# Fitting a nanobody to a lipoate–protein ligase

The site on this lipoate–protein ligase, from unclassified Candidatus Micrarchaeota, posed a mixed chemical problem. Its strands and loops placed aromatic side chains beside lysines and carboxylates, so a binder had to cover greasy surface without stranding charges or backbone polar groups.

The target sequence, possibly one domain of the enzyme: MRDGRNIYKAQKLIKVKVKYDDRIREIEINGDFFLHPEESIADLERMLVGVETNKEKIRQKVKEFLSSGVEAFGFDAETMSEAIIGAIKVD

The starting nanobody (VHH): QLQLVESGGGLVQAGGSLRLSCTASGSVESMGWFRQGPGKEREFVASINLYDGSTYYVDSVKGRFTISRDNAKNTLYLQMNSLKSEDTAVYYCAAVSESGGRYHSHWGKGTRVTVSS

Numbering is sequential along each chain and follows no antibody scheme. Every structure and effect on binding described here came from computation, not measurement.

## Round 1: p.Ala94Leu

The p.Ala94Leu variant underperformed the starting design in silico and was dropped. Binder Ala94 had rested against target Phe34. The variant could not be placed reliably, so crowding by the larger leucine is only an inference.

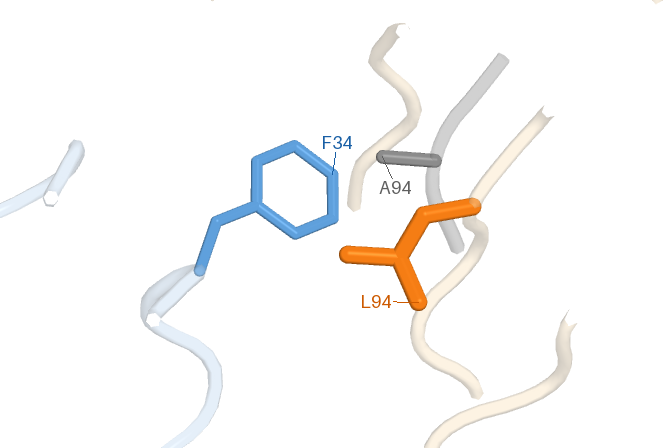
The p.Ala94Leu mutation, with the old side chain gray, the new one orange and target Phe34 blue. Throughout, dashed lines are the polar contacts of just the one model drawn; some don't hold up in repeat predictions, and the text doesn't count them.

## Round 2: p.Arg102Ser

With p.Arg102Ser, the design ran about level with the running best, which stayed. Binder Arg102 had formed a salt bridge with target Glu28 and lain against Asn30, which serine only grazed. Binder Arg42 also lost its bridge to target Glu71 but gained a hydrogen bond to His36. Either these charge pairs contributed little or the new contacts compensated.

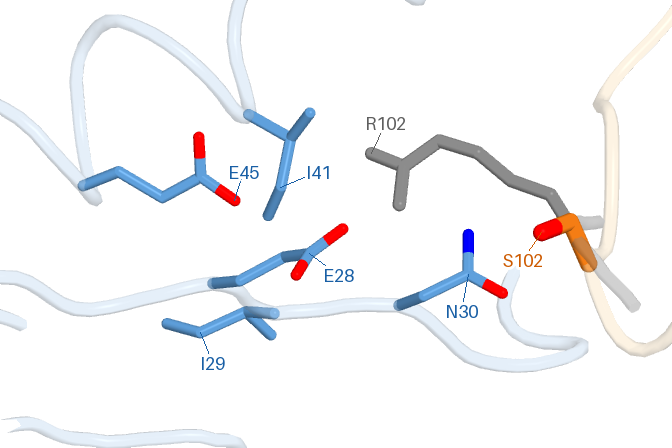
The p.Arg102Ser mutation with target Glu28, Ile29, Asn30, Ile41 and Glu45.

## Round 3: p.Gly101Ala

Next, p.Gly101Ala underperformed in silico, and glycine stayed. Binder Gly101 had hydrogen-bonded through its backbone to target Lys15. Alanine gave no dependable model; perhaps the loop needed a conformation that glycine adopts more easily.

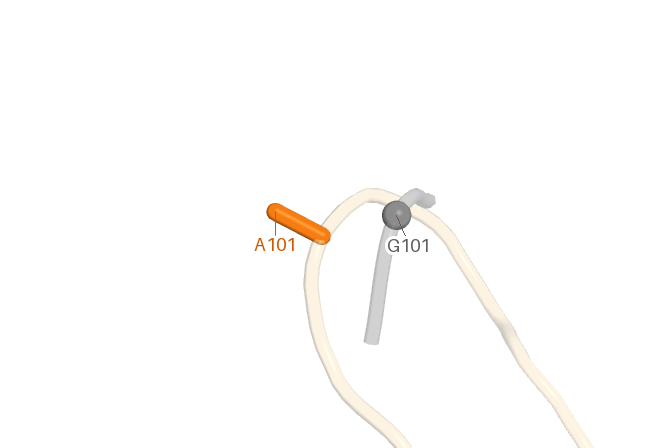
The p.Gly101Ala mutation, with no target residue near enough to draw.

## Round 4: p.Ser105Leu

The p.Ser105Leu mutation underperformed the running best in silico and was discarded. Binder Ser105 had hydrogen-bonded to the backbone of target Phe33 and Leu35, and through its own backbone to Glu38. Leucine lacks the hydroxyl, a plausible cost, although its placement was uncertain.

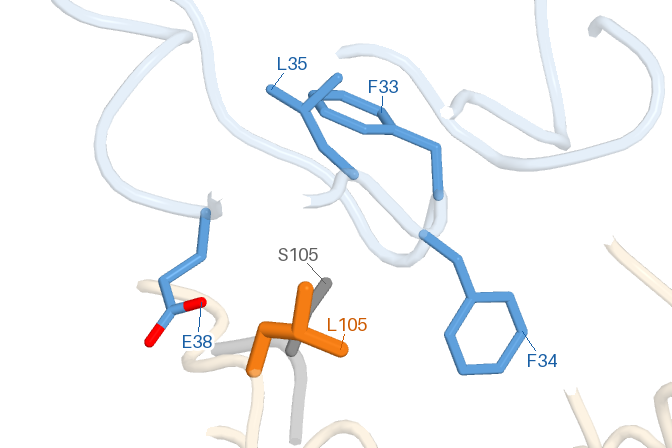
The p.Ser105Leu mutation with target Phe33, Phe34, Leu35 and Glu38.

## Round 5: p.Tyr56Asn + p.His104Phe

Together, p.Tyr56Asn + p.His104Phe underperformed in silico, and neither was kept. Binder Tyr56 had lain against target Gln11 and Phe73, while binder His104 hydrogen-bonded to target Glu38. Asparagine offers less surface and phenylalanine cannot make that bond, but the complex was poorly defined and neither mutation could be blamed alone.

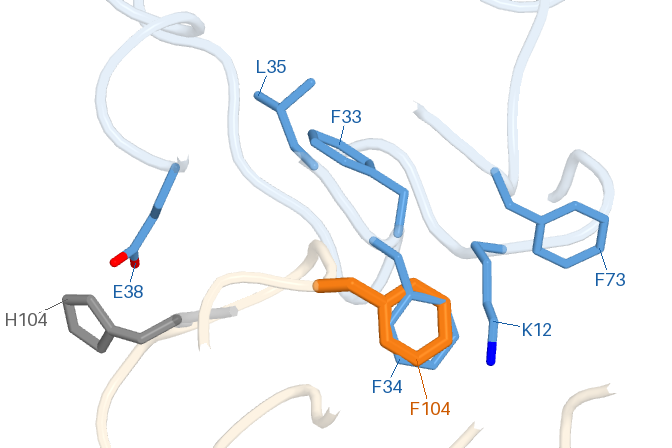
The p.His104Phe mutation, overlaid on the earlier design's pose, with target Lys12, Phe33, Phe34, Leu35, Glu38 and Phe73.

## Round 6: p.Tyr56Glu

The p.Tyr56Glu variant outperformed the start in silico and became the running best. Where the binder's tyrosine had simply touched target Gln11 and Phe73, glutamate hydrogen-bonded to Gln11 and still reached Phe73. A carboxylate on a short aliphatic stem may have suited this partly polar patch.

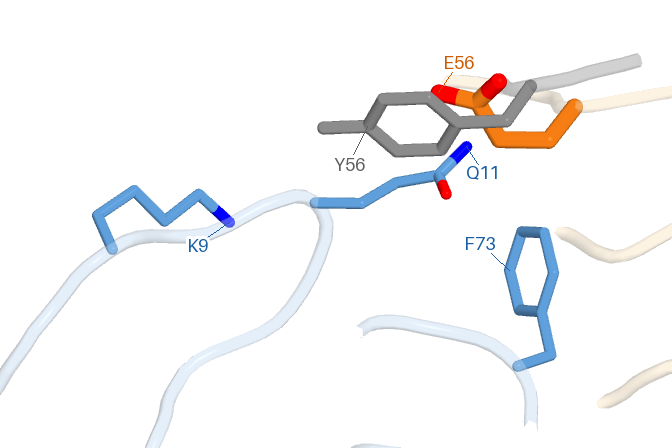
The p.Tyr56Glu mutation with target Lys9, Gln11 and Phe73.

## Round 7: p.Gly101Tyr + p.Ser105Asp

The pair p.Gly101Tyr + p.Ser105Asp underperformed badly in silico and was dropped. Binder Gly101 had bonded to target Lys15, and binder Ser105 to the target Phe33 backbone while touching Glu38. No trustworthy pose emerged. Tyrosine might have strained the loop, or aspartate repelled Glu38, but their effects were inseparable.

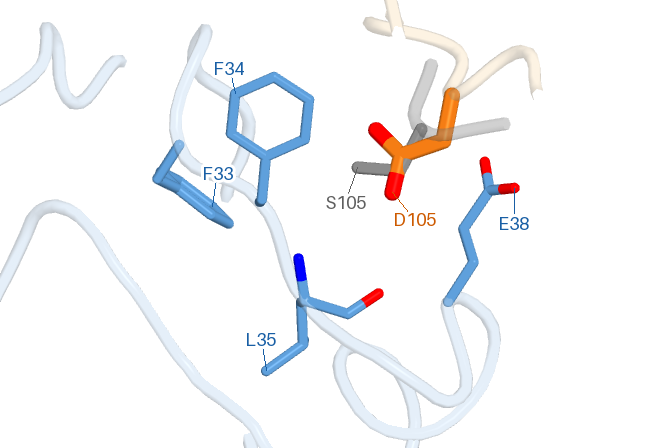
The p.Ser105Asp mutation with target Phe33, Phe34, Leu35 and Glu38.

## Round 8: p.Glu56Tyr + p.Tyr103Ser

Combining p.Glu56Tyr + p.Tyr103Ser made little computed difference, so the running best stood. Binder Tyr56, like the glutamate, bonded to target Gln11 and touched Phe73. Binder Ser103 lost the ring's packing against target Lys15 and Asp32, but kept the backbone bond to Asn30 and added a bond to the Gly31 backbone. New hydrogen bonds from binder Arg102 to target Ile29 and Asn30 may have helped offset the losses.

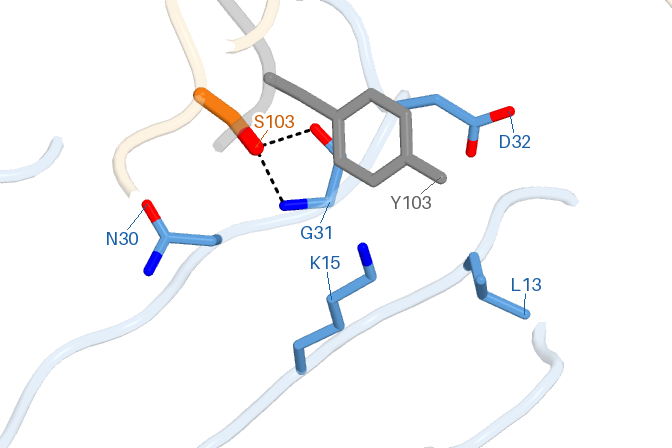
The p.Tyr103Ser mutation with target Leu13, Lys15, Asn30, Gly31 and Asp32.

## Round 9: p.Ser105Leu

Tried on the Glu56 background, p.Ser105Leu underperformed by a wide margin in silico and was again discarded. Binder Ser105 had bonded to the target Phe33 backbone and touched Glu38. With the variant's position unresolved, the missing hydroxyl remained a tentative explanation.

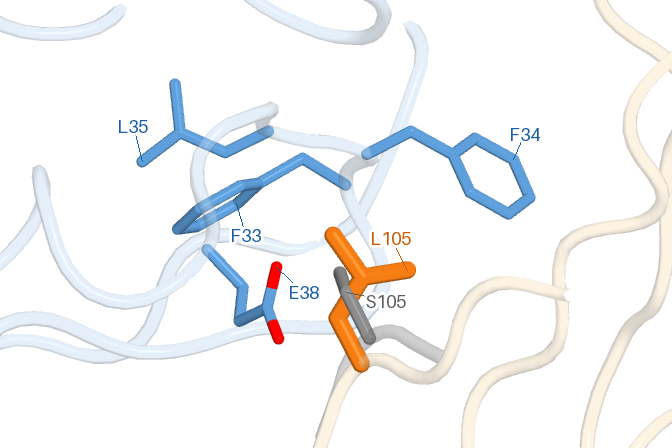
The p.Ser105Leu mutation beside target Phe33, Phe34, Leu35 and Glu38.

## Round 10: p.Ser30Thr

The p.Ser30Thr variant far outperformed the running best in silico and replaced it. Binder Ser30 had only brushed target Lys12, Asp32 and Phe34, whereas threonine settled against the latter two, its extra methyl probably filling a gap. Target Lys12 also gained a hydrogen bond from binder Ser47 and a salt bridge with binder Glu56, and binder Gly101 switched its backbone bond from target Lys15 to Asn30. The benefit may therefore have been spread across the interface.

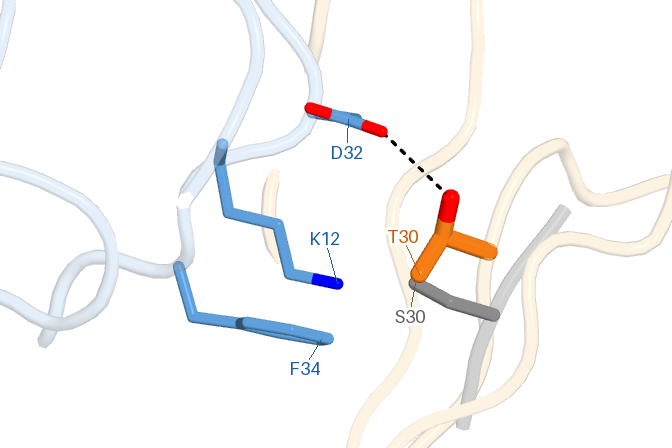
The p.Ser30Thr mutation with target Lys12, Asp32 and Phe34.

## Round 11: p.Thr30Arg

At the same position, p.Thr30Arg underperformed heavily in silico, and threonine stayed. The binder's arginine retained contact with target Phe34 and formed a salt bridge with Asp32, but brought its positive charge close to target Lys12, which lost its bond to binder Ser47. Repulsion and bulk probably outweighed the new bridge.

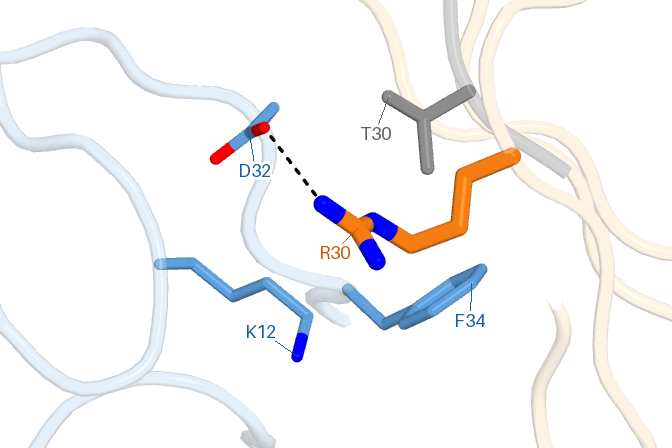
The p.Thr30Arg mutation with target Lys12, Asp32 and Phe34.

## Round 12: p.Val96Asn

In silico, p.Val96Asn greatly underperformed the running best and was rejected. Like binder Val96, asparagine touched target Asp32 and Phe34, and it added hydrogen bonds to the Asp32 and Phe33 backbone. Binder Tyr103, meanwhile, lost a bond to target Lys15. Stripping water from an amide beside an aromatic ring may have cost more than the new bonds repaid.

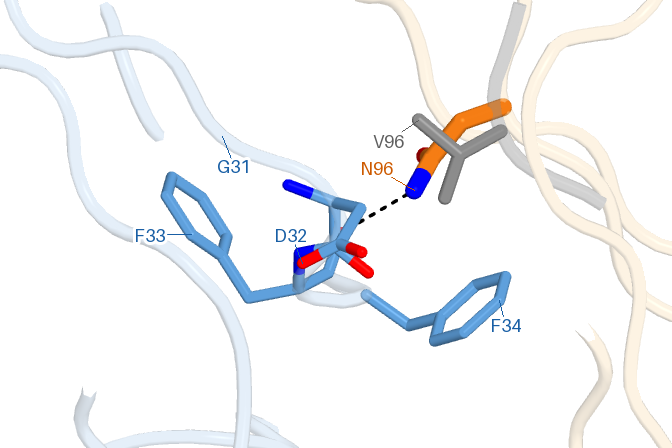
The p.Val96Asn mutation with target Gly31, Asp32, Phe33 and Phe34.

## Round 13: p.His104Arg + p.Ser105Tyr

Together, p.His104Arg + p.Ser105Tyr outperformed the running best in silico, and both were carried forward. Binder position 104 had no persistent target contact immediately before or after. Binder Ser105 had by now been touching target Leu35 and bonding to its backbone; tyrosine lay against Phe33, Leu35 and Ile41 and bonded to the Gly31 backbone. Unlike leucine, it offered both hydrophobic surface and a hydroxyl, which could explain the gain, although a contribution from Arg104 was not excluded.

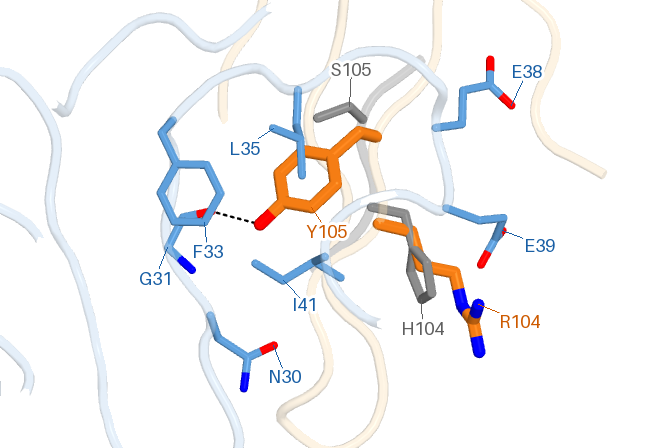
The p.His104Arg + p.Ser105Tyr mutations with target residues including Gly31, Phe33, Leu35, Glu38 and Ile41.

## Round 14: p.Glu56Thr

The p.Glu56Thr variant roughly matched the running best in silico, and glutamate stayed. Threonine gave up binder Glu56's salt bridge to target Lys12 and made no lasting contact of its own, suggesting that the bridge was dispensable here.

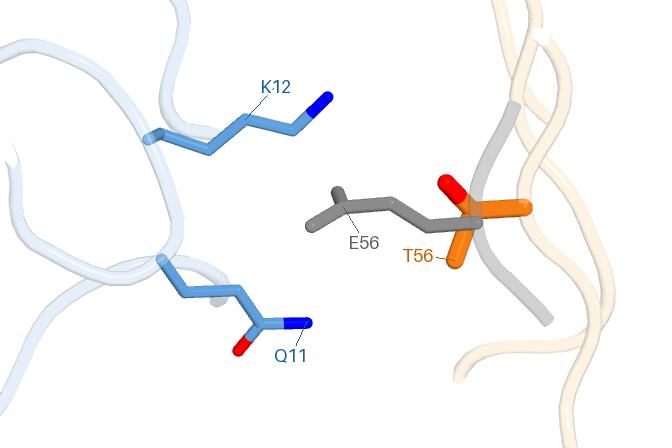
The p.Glu56Thr mutation with target Gln11 and Lys12.

## Round 15: p.Glu98Ile

Introducing p.Glu98Ile left the prediction essentially unchanged, and it was not kept. Neither side chain consistently reached the target. Binder Arg102 gained a salt bridge to target Glu28 while binder Gly101 lost its bond to target Asn30, with no evident net effect.

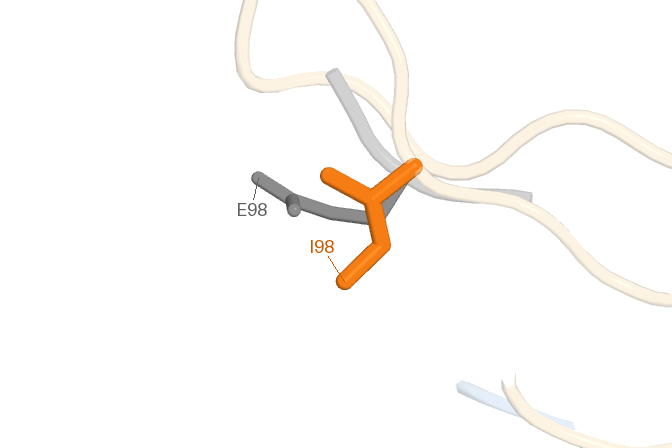
The p.Glu98Ile mutation, with no target residue within drawing distance.

## Round 16: p.Tyr105Gly

The p.Tyr105Gly variant underperformed sharply in silico, so tyrosine stayed. Glycine merely skimmed target Glu38, giving up the packing against Phe33, Leu35 and Ile41 and the bond to Gly31. Because binder Arg104 was still present, this pointed to the tyrosine's importance, though glycine's flexibility may also have hurt.

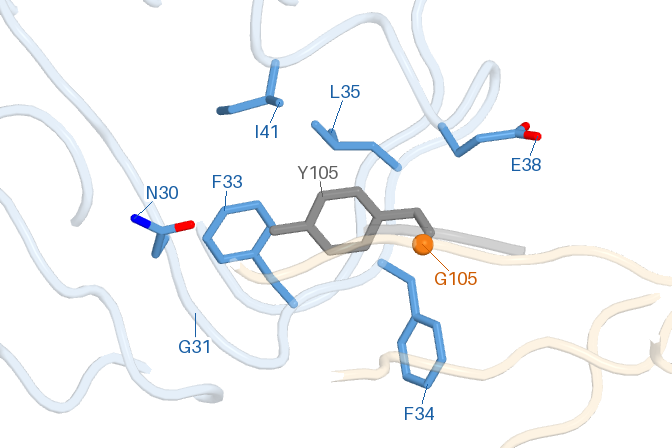
The p.Tyr105Gly mutation with target residues including Gly31, Phe33, Leu35, Glu38 and Ile41.

## What this target wants from a binder

The best design overall carried p.Ser30Thr + p.Tyr56Glu + p.His104Arg + p.Ser105Tyr. It far outperformed the start in silico, and its interface was confidently predicted.

Its sequence: QLQLVESGGGLVQAGGSLRLSCTASGSVETMGWFRQGPGKEREFVASINLYDGSTEYVDSVKGRFTISRDNAKNTLYLQMNSLKSEDTAVYYCAAVSESGGRYRYHWGKGTRVTVSS

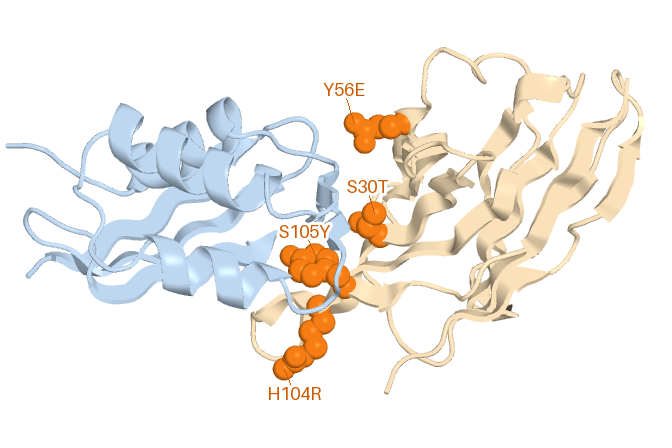
The whole final complex, with the target pale blue, the binder pale orange and side chains that differ from the start as orange spheres.

The predictions favored compact side chains with nonpolar surface around target Phe34: threonine at binder position 30, alanine at 94 and valine at 96. Binder Phe34 and Trp107, never varied, added aromatic contacts with the same ring. At binder position 105 they favored tyrosine, which covered target Phe33, Leu35 and Ile41 while bonding to backbone. Binder residues 101 to 103 hydrogen-bonded around target Asn30, with glycine preferred at 101.

Charge pairs seemed to matter less. Glutamate beat tyrosine at binder position 56, yet threonine later did about as well, and positions 98 and 102 tolerated losing their charges. The predictions argued against arginine at 30 beside target Lys12, extra bulk at 94, an amide at 96, and leucine or glycine at 105. An added hydrogen bond or salt bridge was not enough when the side chain seemed ill suited to its surroundings.